# Mutations in a minibinder against bacterial ribosome hibernation promoting factor

Target sequence: MKIKVTSRRIELSEDMKGRATMEIEKLGRFFDNIISASLVLTQDKHRFDGELTMNVSRSNLVAKASTEDMFATIEEVTDKMAAQLKKHKEKIKDRKQKGVASKKAKVELTTSVDDVEL

Starting binder sequence: SRLAEAERRAAEAFRAVVRFFRERGLRYDQSGGDPDLDLYFAVRKLRKSRDPEYRRIAERALDAFDAYVEEARQ

Predicted complex (target, then binder):
């Protein structure tokens, strides 16, 4: 997955850039069909706006968030994108209803290392 | 290795969240067909709880996962 984080009218701290990149990378651990991600962060007076665009196989997904805190904006926009990605994955699964469970990266935290007991 | 250790710590932290849910009778949306993803969303939601204990266990798991992802990127 190619990741691009861009800011307008503000300078992102190394911490904020690292956090934004990390949040996007985490989605790549659950979704193996993301080709690219572009996050644009902007400040307008008291608000921080984020727009995340992802190219996913046959789709372009867009999520937007605006809050009074840049970190909160990054978290909210990635959470919104994750919900869209989940819905997209569920739609494919419903259509196929096959045994293709999850084909995430081999390094799965909750399933591959220690089974989640229910 | 560092990667294997980070993976183990993250798995332990998420397992602790699962036990926490079970002990408290908490439920989360498991309709997605990917148990790991469903749990991840549930932990993200738990982190936004008003209850400090709920936030703390969620933060611990997310921090461990972040550390694992960072190690895997190297």

The site comprised a helical surface of the target, including M22, E23, K26, F30, D79 and K86, and part of its C-terminal stretch. The 74-residue binder approached it through helices 2 and 3 and the loop preceding helix 2. All structures and binding changes were computed, not measured. Each mutant of the binder was compared with the reference, the best design up to that point.

## 1. L39V

Binder L39, in helix 2, rested against target T110. Put simply, L39V made the binder stick more tightly in the prediction, and it became the reference. V39 had no stable target contact, while binder Y40 gained packing on target K26 and binder D34 lost its salt bridge to target K89. The shorter side chain may have helped indirectly.

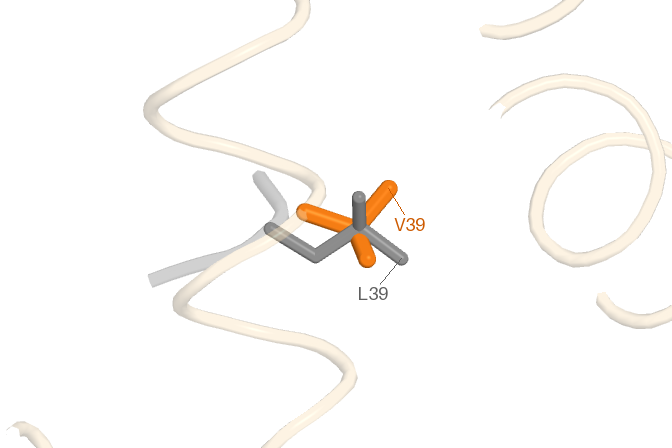
L39V, with the old side chain (gray) overlaid on the new (orange); no target residues, blue in the close-ups, are near enough to appear. Dashes in these pictures mark polar contacts in a single prediction; a bond that most other predictions lack is treated as absent in the text.

## 2. D29T

Binder loop residue D29 formed a salt bridge with target K86. D29T appeared neutral for predicted binding and was not kept. T29 only grazed target S112, suggesting that the bridge was dispensable.

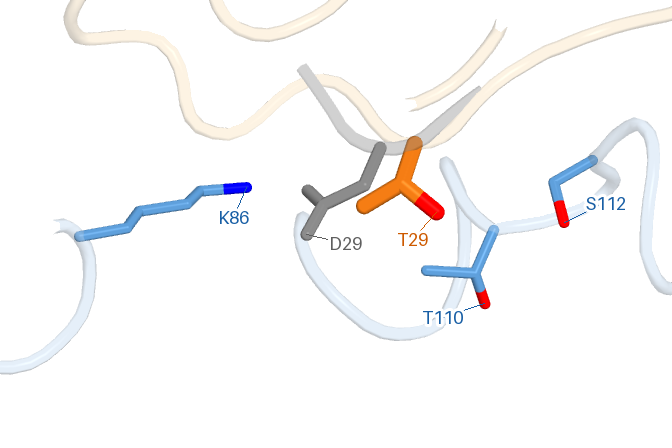
D29T with target K86, T110 and S112.

## 3. V69E

Binder V69, in helix 3, nestled among target M22, E25, K26 and R29. Compared with the reference, V69E produced far looser predicted binding. No reliable pose emerged. A carboxylate was probably ill suited to lying against methionine and the hydrocarbon stems of charged residues, particularly beside E25.

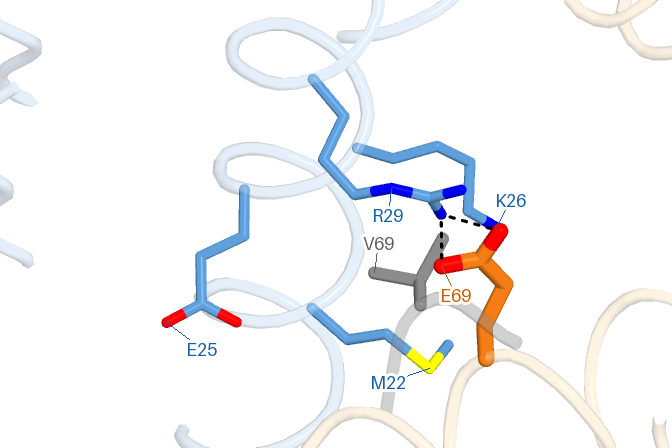
V69E with target M22, E25, K26 and R29.

## 4. G25Y/L37I

Binder loop residue G25 brushed target T111, and L37 in helix 2 lay against target F30 and F31. Together, G25Y/L37I made the modelled binder stick much less tightly. Y25 skimmed target S112, and I37 kept both phenylalanines while adding target A82. Binder R27 lost its backbone hydrogen bond to target V113. Replacing the flexible glycine may have distorted the loop, but neither mutation was tested alone.

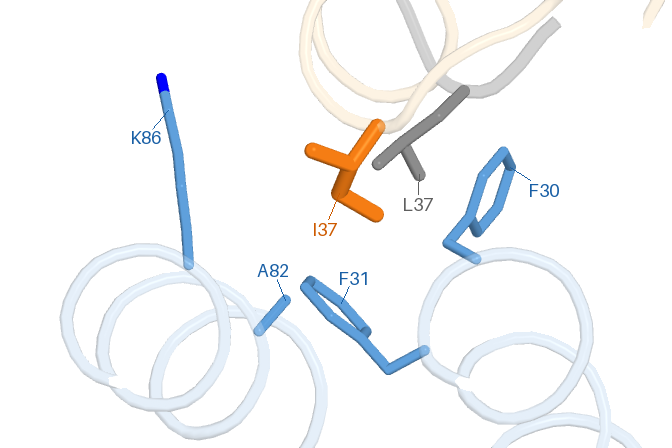
L37I with target F30, F31, A82 and K86.

## 5. V69Y

Binder V69 contacted target M22, E25, K26 and R29. V69Y appeared to hurt predicted binding severely. Y69 lay against target K26, R29 and F30, no longer reaching M22 or E25, and binder F65 lost target K26. Together with V69E, this suggested a preference for a compact, nonpolar side chain.

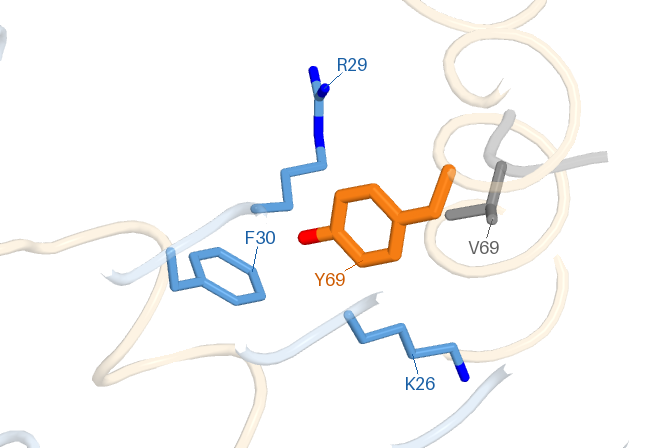
V69Y, with the old binder overlaid, and target K26, R29 and F30.

## 6. R44E

Binder R44, in helix 2, formed salt bridges with target E23 and D79, despite the nearby positive charge of target K26. Relative to the reference, R44E gave far weaker computed binding. The complex could not be placed with confidence, probably because charge reversal turned attraction to the acidic residues into repulsion.

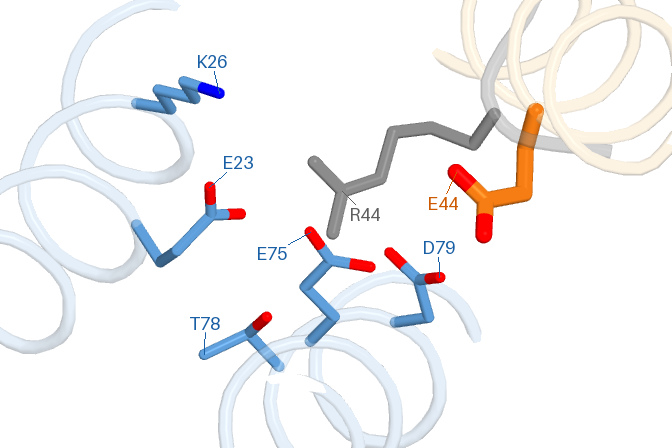
R44E, overlaid on the earlier pose, with target E23, K26, E75, T78 and D79.

## 7. F65Y/D66E

In helix 3, binder F65 lay against target K26, R29 and F30, and D66 paired with target K26. F65Y/D66E was predicted to make the binder stick less tightly. Y65 kept its packing and hydrogen-bonded to the K26 backbone, while E66 bridged to target R19 and touched M22 and K26. Binder Y40 and Y68 lost packing on target K26 and R29, respectively. Those losses may have outweighed the gains, though this mutant could not separate the two mutations.

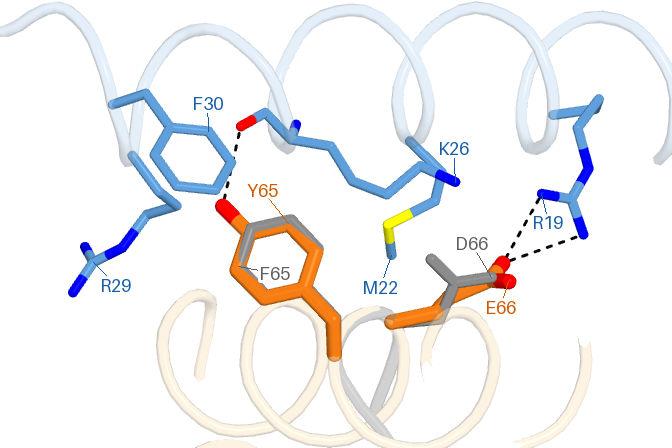
F65Y/D66E with target R19, M22, K26, R29 and F30.

## 8. Y28H/F41L

Binder loop residue Y28 touched target V113, and F41 in helix 2 covered target A82, A83 and K86. Y28H/F41L appeared to help predicted binding and joined L39V in the reference. H28 retained V113, whereas L41 only grazed A82 and K86. The binder's G32 backbone gained a hydrogen bond to target E90, and its D34 regained target K89. The loop may have settled better, but neither mutation could be credited alone.

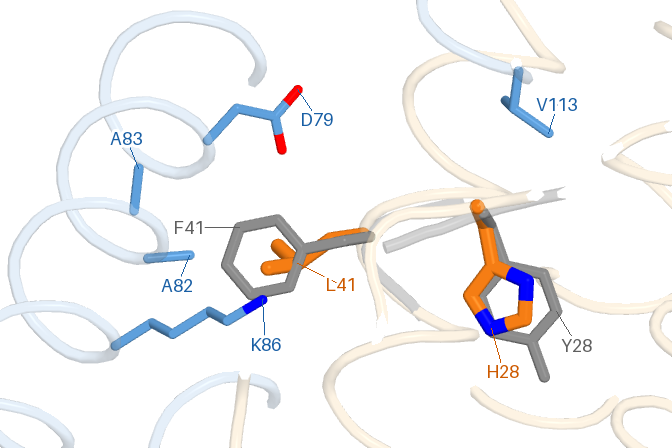
Y28H/F41L with target D79, A82, A83, K86 and V113.

## 9. Y40R

Binder Y40, in helix 2, rested on target K26 and F30. Against the reference, Y40R produced much looser predicted binding. No dependable pose was found. Arginine removed an aromatic surface and probably brought positive charge too close to K26.

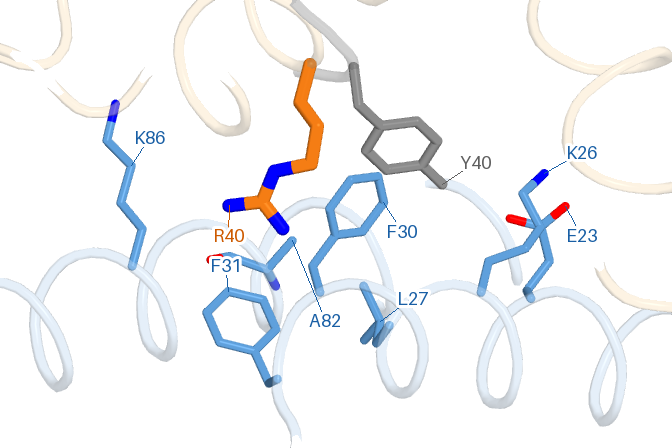
Y40R, overlaid on the earlier pose, with target residues including K26 and F30.

## 10. G33E/V69F

Binder loop residue G33 brushed target K93, and V69 sat among target M22, E25, K26 and R29. In the model, G33E/V69F made the binder stick less tightly. E33 gained a salt bridge to K93, but F69 lost R29, and binder D34 lost target K89. The result fitted a dislike of bulk at position 69, although G33E may have contributed.

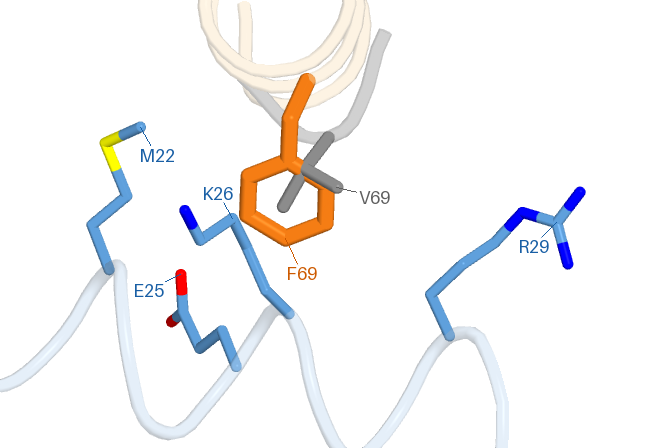
V69F with target M22, E25, K26 and R29.

## 11. S31G

Binder loop residue S31 lightly touched target K86 and E90. S31G seemed to hurt predicted binding. G31 made no lasting contact, and binder H28 and G32 lost target V113 and E90, respectively. Glycine may have left the loop too flexible.

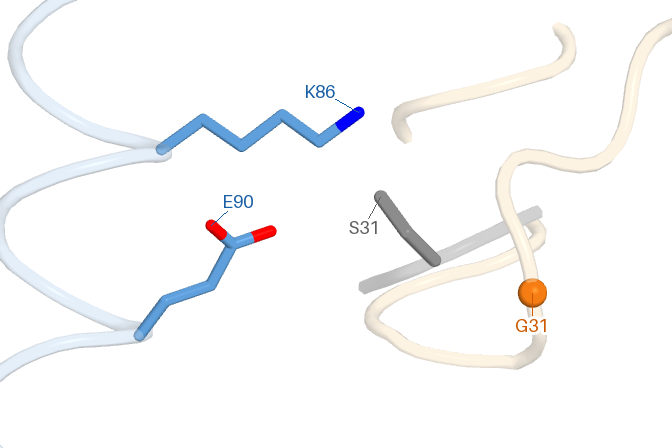
S31G with target K86 and E90.

## 12. R50Q

Binder R50, in the loop after helix 2, packed and hydrogen-bonded with target E117 and L118 and formed a salt bridge to E117. R50Q gave weaker computed binding than the reference. Q50 held none of these contacts, and binder K45 lost packing on target D114. The acidic tail probably favored a long, positive side chain.

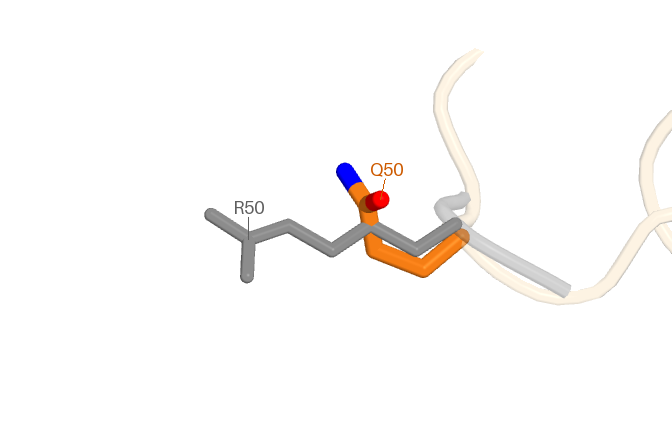
R50Q, with the old binder overlaid and no target residue near enough to appear.

## 13. L26I

Binder loop residue L26 lay against target T111. Put simply, L26I loosened the binder's predicted hold. I26 had no persistent contact, and binder F21, D29 and G32 lost target V113, K86 and E90, respectively. Branching next to the backbone may have reshaped the loop.

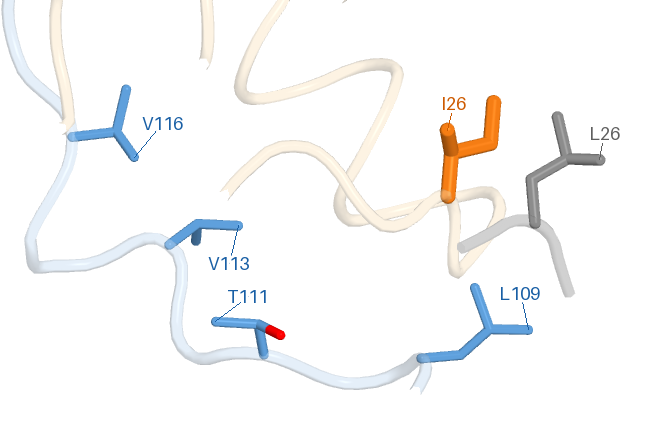
L26I with target L109, T111, V113 and V116.

## 14. D66E

Binder D66 formed a salt bridge with target K26. D66E appeared to help predicted binding and was carried into the reference. E66 bridged to both target R19 and K26 and packed against M22 and K26. Its extra methylene probably supplied enough reach to outweigh the nearby like charge of target E23. This pointed to F65Y as the liability in mutant 7, although the background differed.

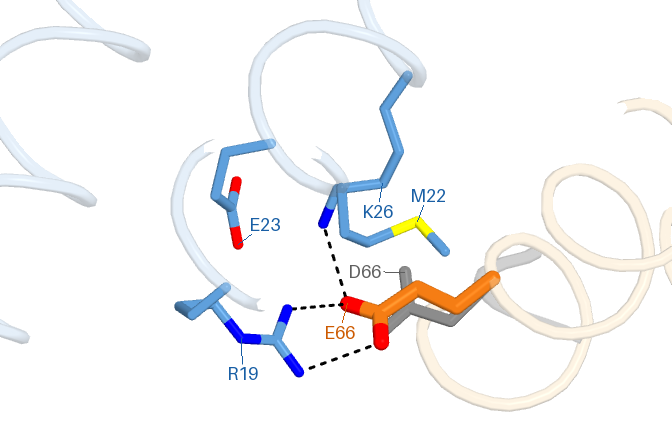
D66E with target R19, M22, E23 and K26.

## 15. Y68F

Binder Y68, in helix 3, packed against and hydrogen-bonded to target R29. Compared with the reference, Y68F produced roughly equivalent predicted binding and was not adopted. F68 kept the packing, suggesting that the hydroxyl contributed little.

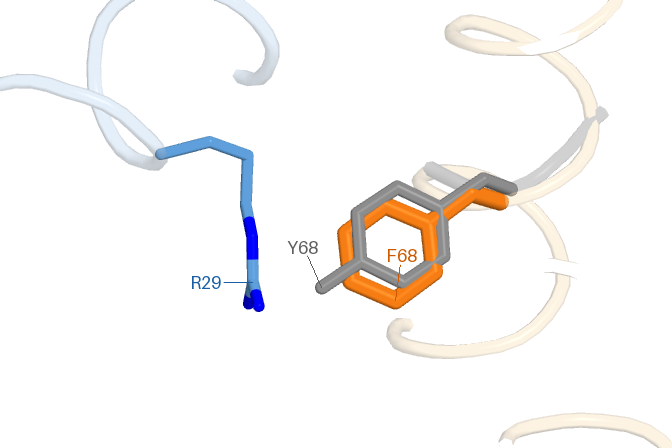
Y68F with target R29.

## 16. R27I/Y68T

The backbone of binder loop residue R27 paired with that of target T111 and V113, while binder Y68 engaged target R29. R27I/Y68T made the modelled binder stick far less tightly. The pose shifted, and I27 touched target V107 in place of its former partners. T68 kept a hydrogen bond to R29 but not the packing. Either loss could have been responsible.

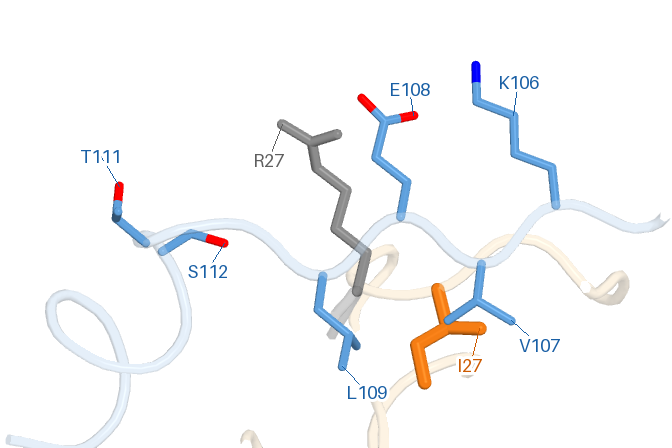
R27I with target K106, V107, E108, L109, T111 and S112.

## 17. L41F/K45W

In helix 2, binder L41 grazed target A82 and K86, and K45 touched target D114 and formed a salt bridge with it. L41F/K45W appeared neutral for predicted binding and was not retained. In a shifted pose, F41 covered target A82, A83 and K86, while W45 found no stable partner. The gain and loss may have cancelled.

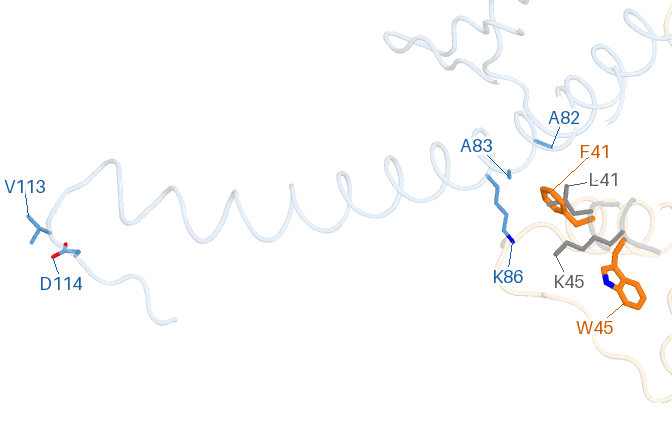
L41F/K45W with target A82, A83, K86, V113 and D114.

## 18. V69E/A72W

In helix 3, binder V69 contacted target M22, E25, K26 and R29, and A72 skimmed R29. V69E/A72W produced far looser predicted binding than the reference. No trustworthy pose resulted. V69E alone had behaved similarly, so it probably sufficed, and tryptophan offered no evident rescue.

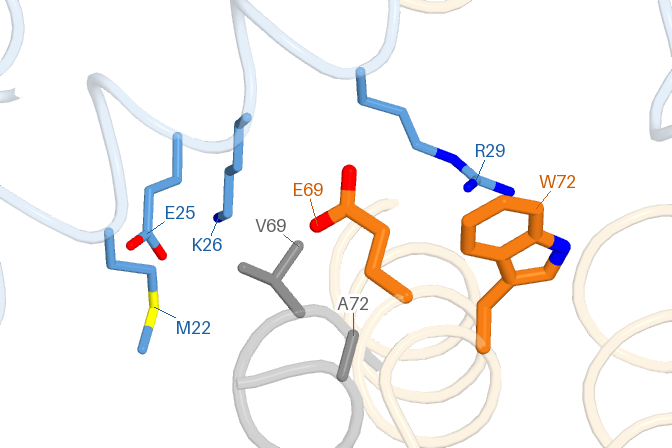
V69E/A72W with target M22, E25, K26 and R29.

## 19. A42R

Binder A42, in helix 2, lightly touched target V113. A42R was predicted to make the binder stick less tightly. R42 made no lasting contact, the pose moved, and binder L26 and R27 lost their hold on target T111 and V113. The large, charged side chain may have displaced the target's tail.

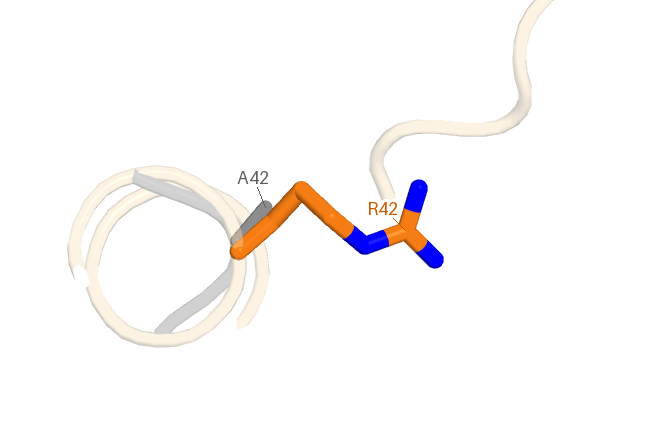
A42R, with the old binder overlaid and no target residue near enough to appear.

## Final design and target preferences

The best design, mutant 14, carried Y28H/L39V/F41L/D66E and had a confidently modelled interface. Its predicted binding was far better than that of the starting binder.

Final binder sequence: SRLAEAERRAAEAFRAVVRFFRERGLRHDQSGGDPDLDVYLAVRKLRKSRDPEYRRIAERALDAFEAYVEEARQ

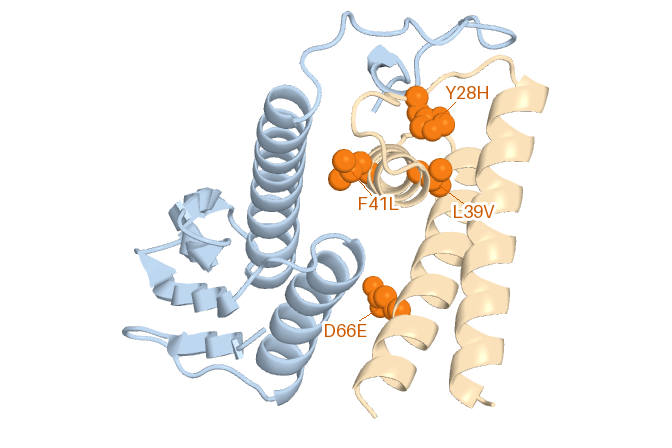
The final complex, with the target pale blue, the binder pale orange and the mutated side chains as orange spheres.

On the target's helices, the predictions favored a compact, nonpolar binder residue at 69, an aromatic at 40 against target K26 and F30, arginine at 44 facing target E23 and D79, and glutamate at 66 reaching target R19 and K26. Binder L37 and F65 also covered target F30, but were never changed alone. Either tyrosine or phenylalanine served at binder position 68, and valine was preferred to leucine at 39.

Along the target's tail, the predictions favored keeping binder L26, a small residue at 42, arginine at 50, and the backbone pairing of binder residues 25 and 27 with target T111 and V113. They disfavored glutamate or large rings at binder position 69, negative charge at 44, arginine at 40 and glycine at 31. Additional contacts did not guarantee tighter predicted binding when others were lost nearby.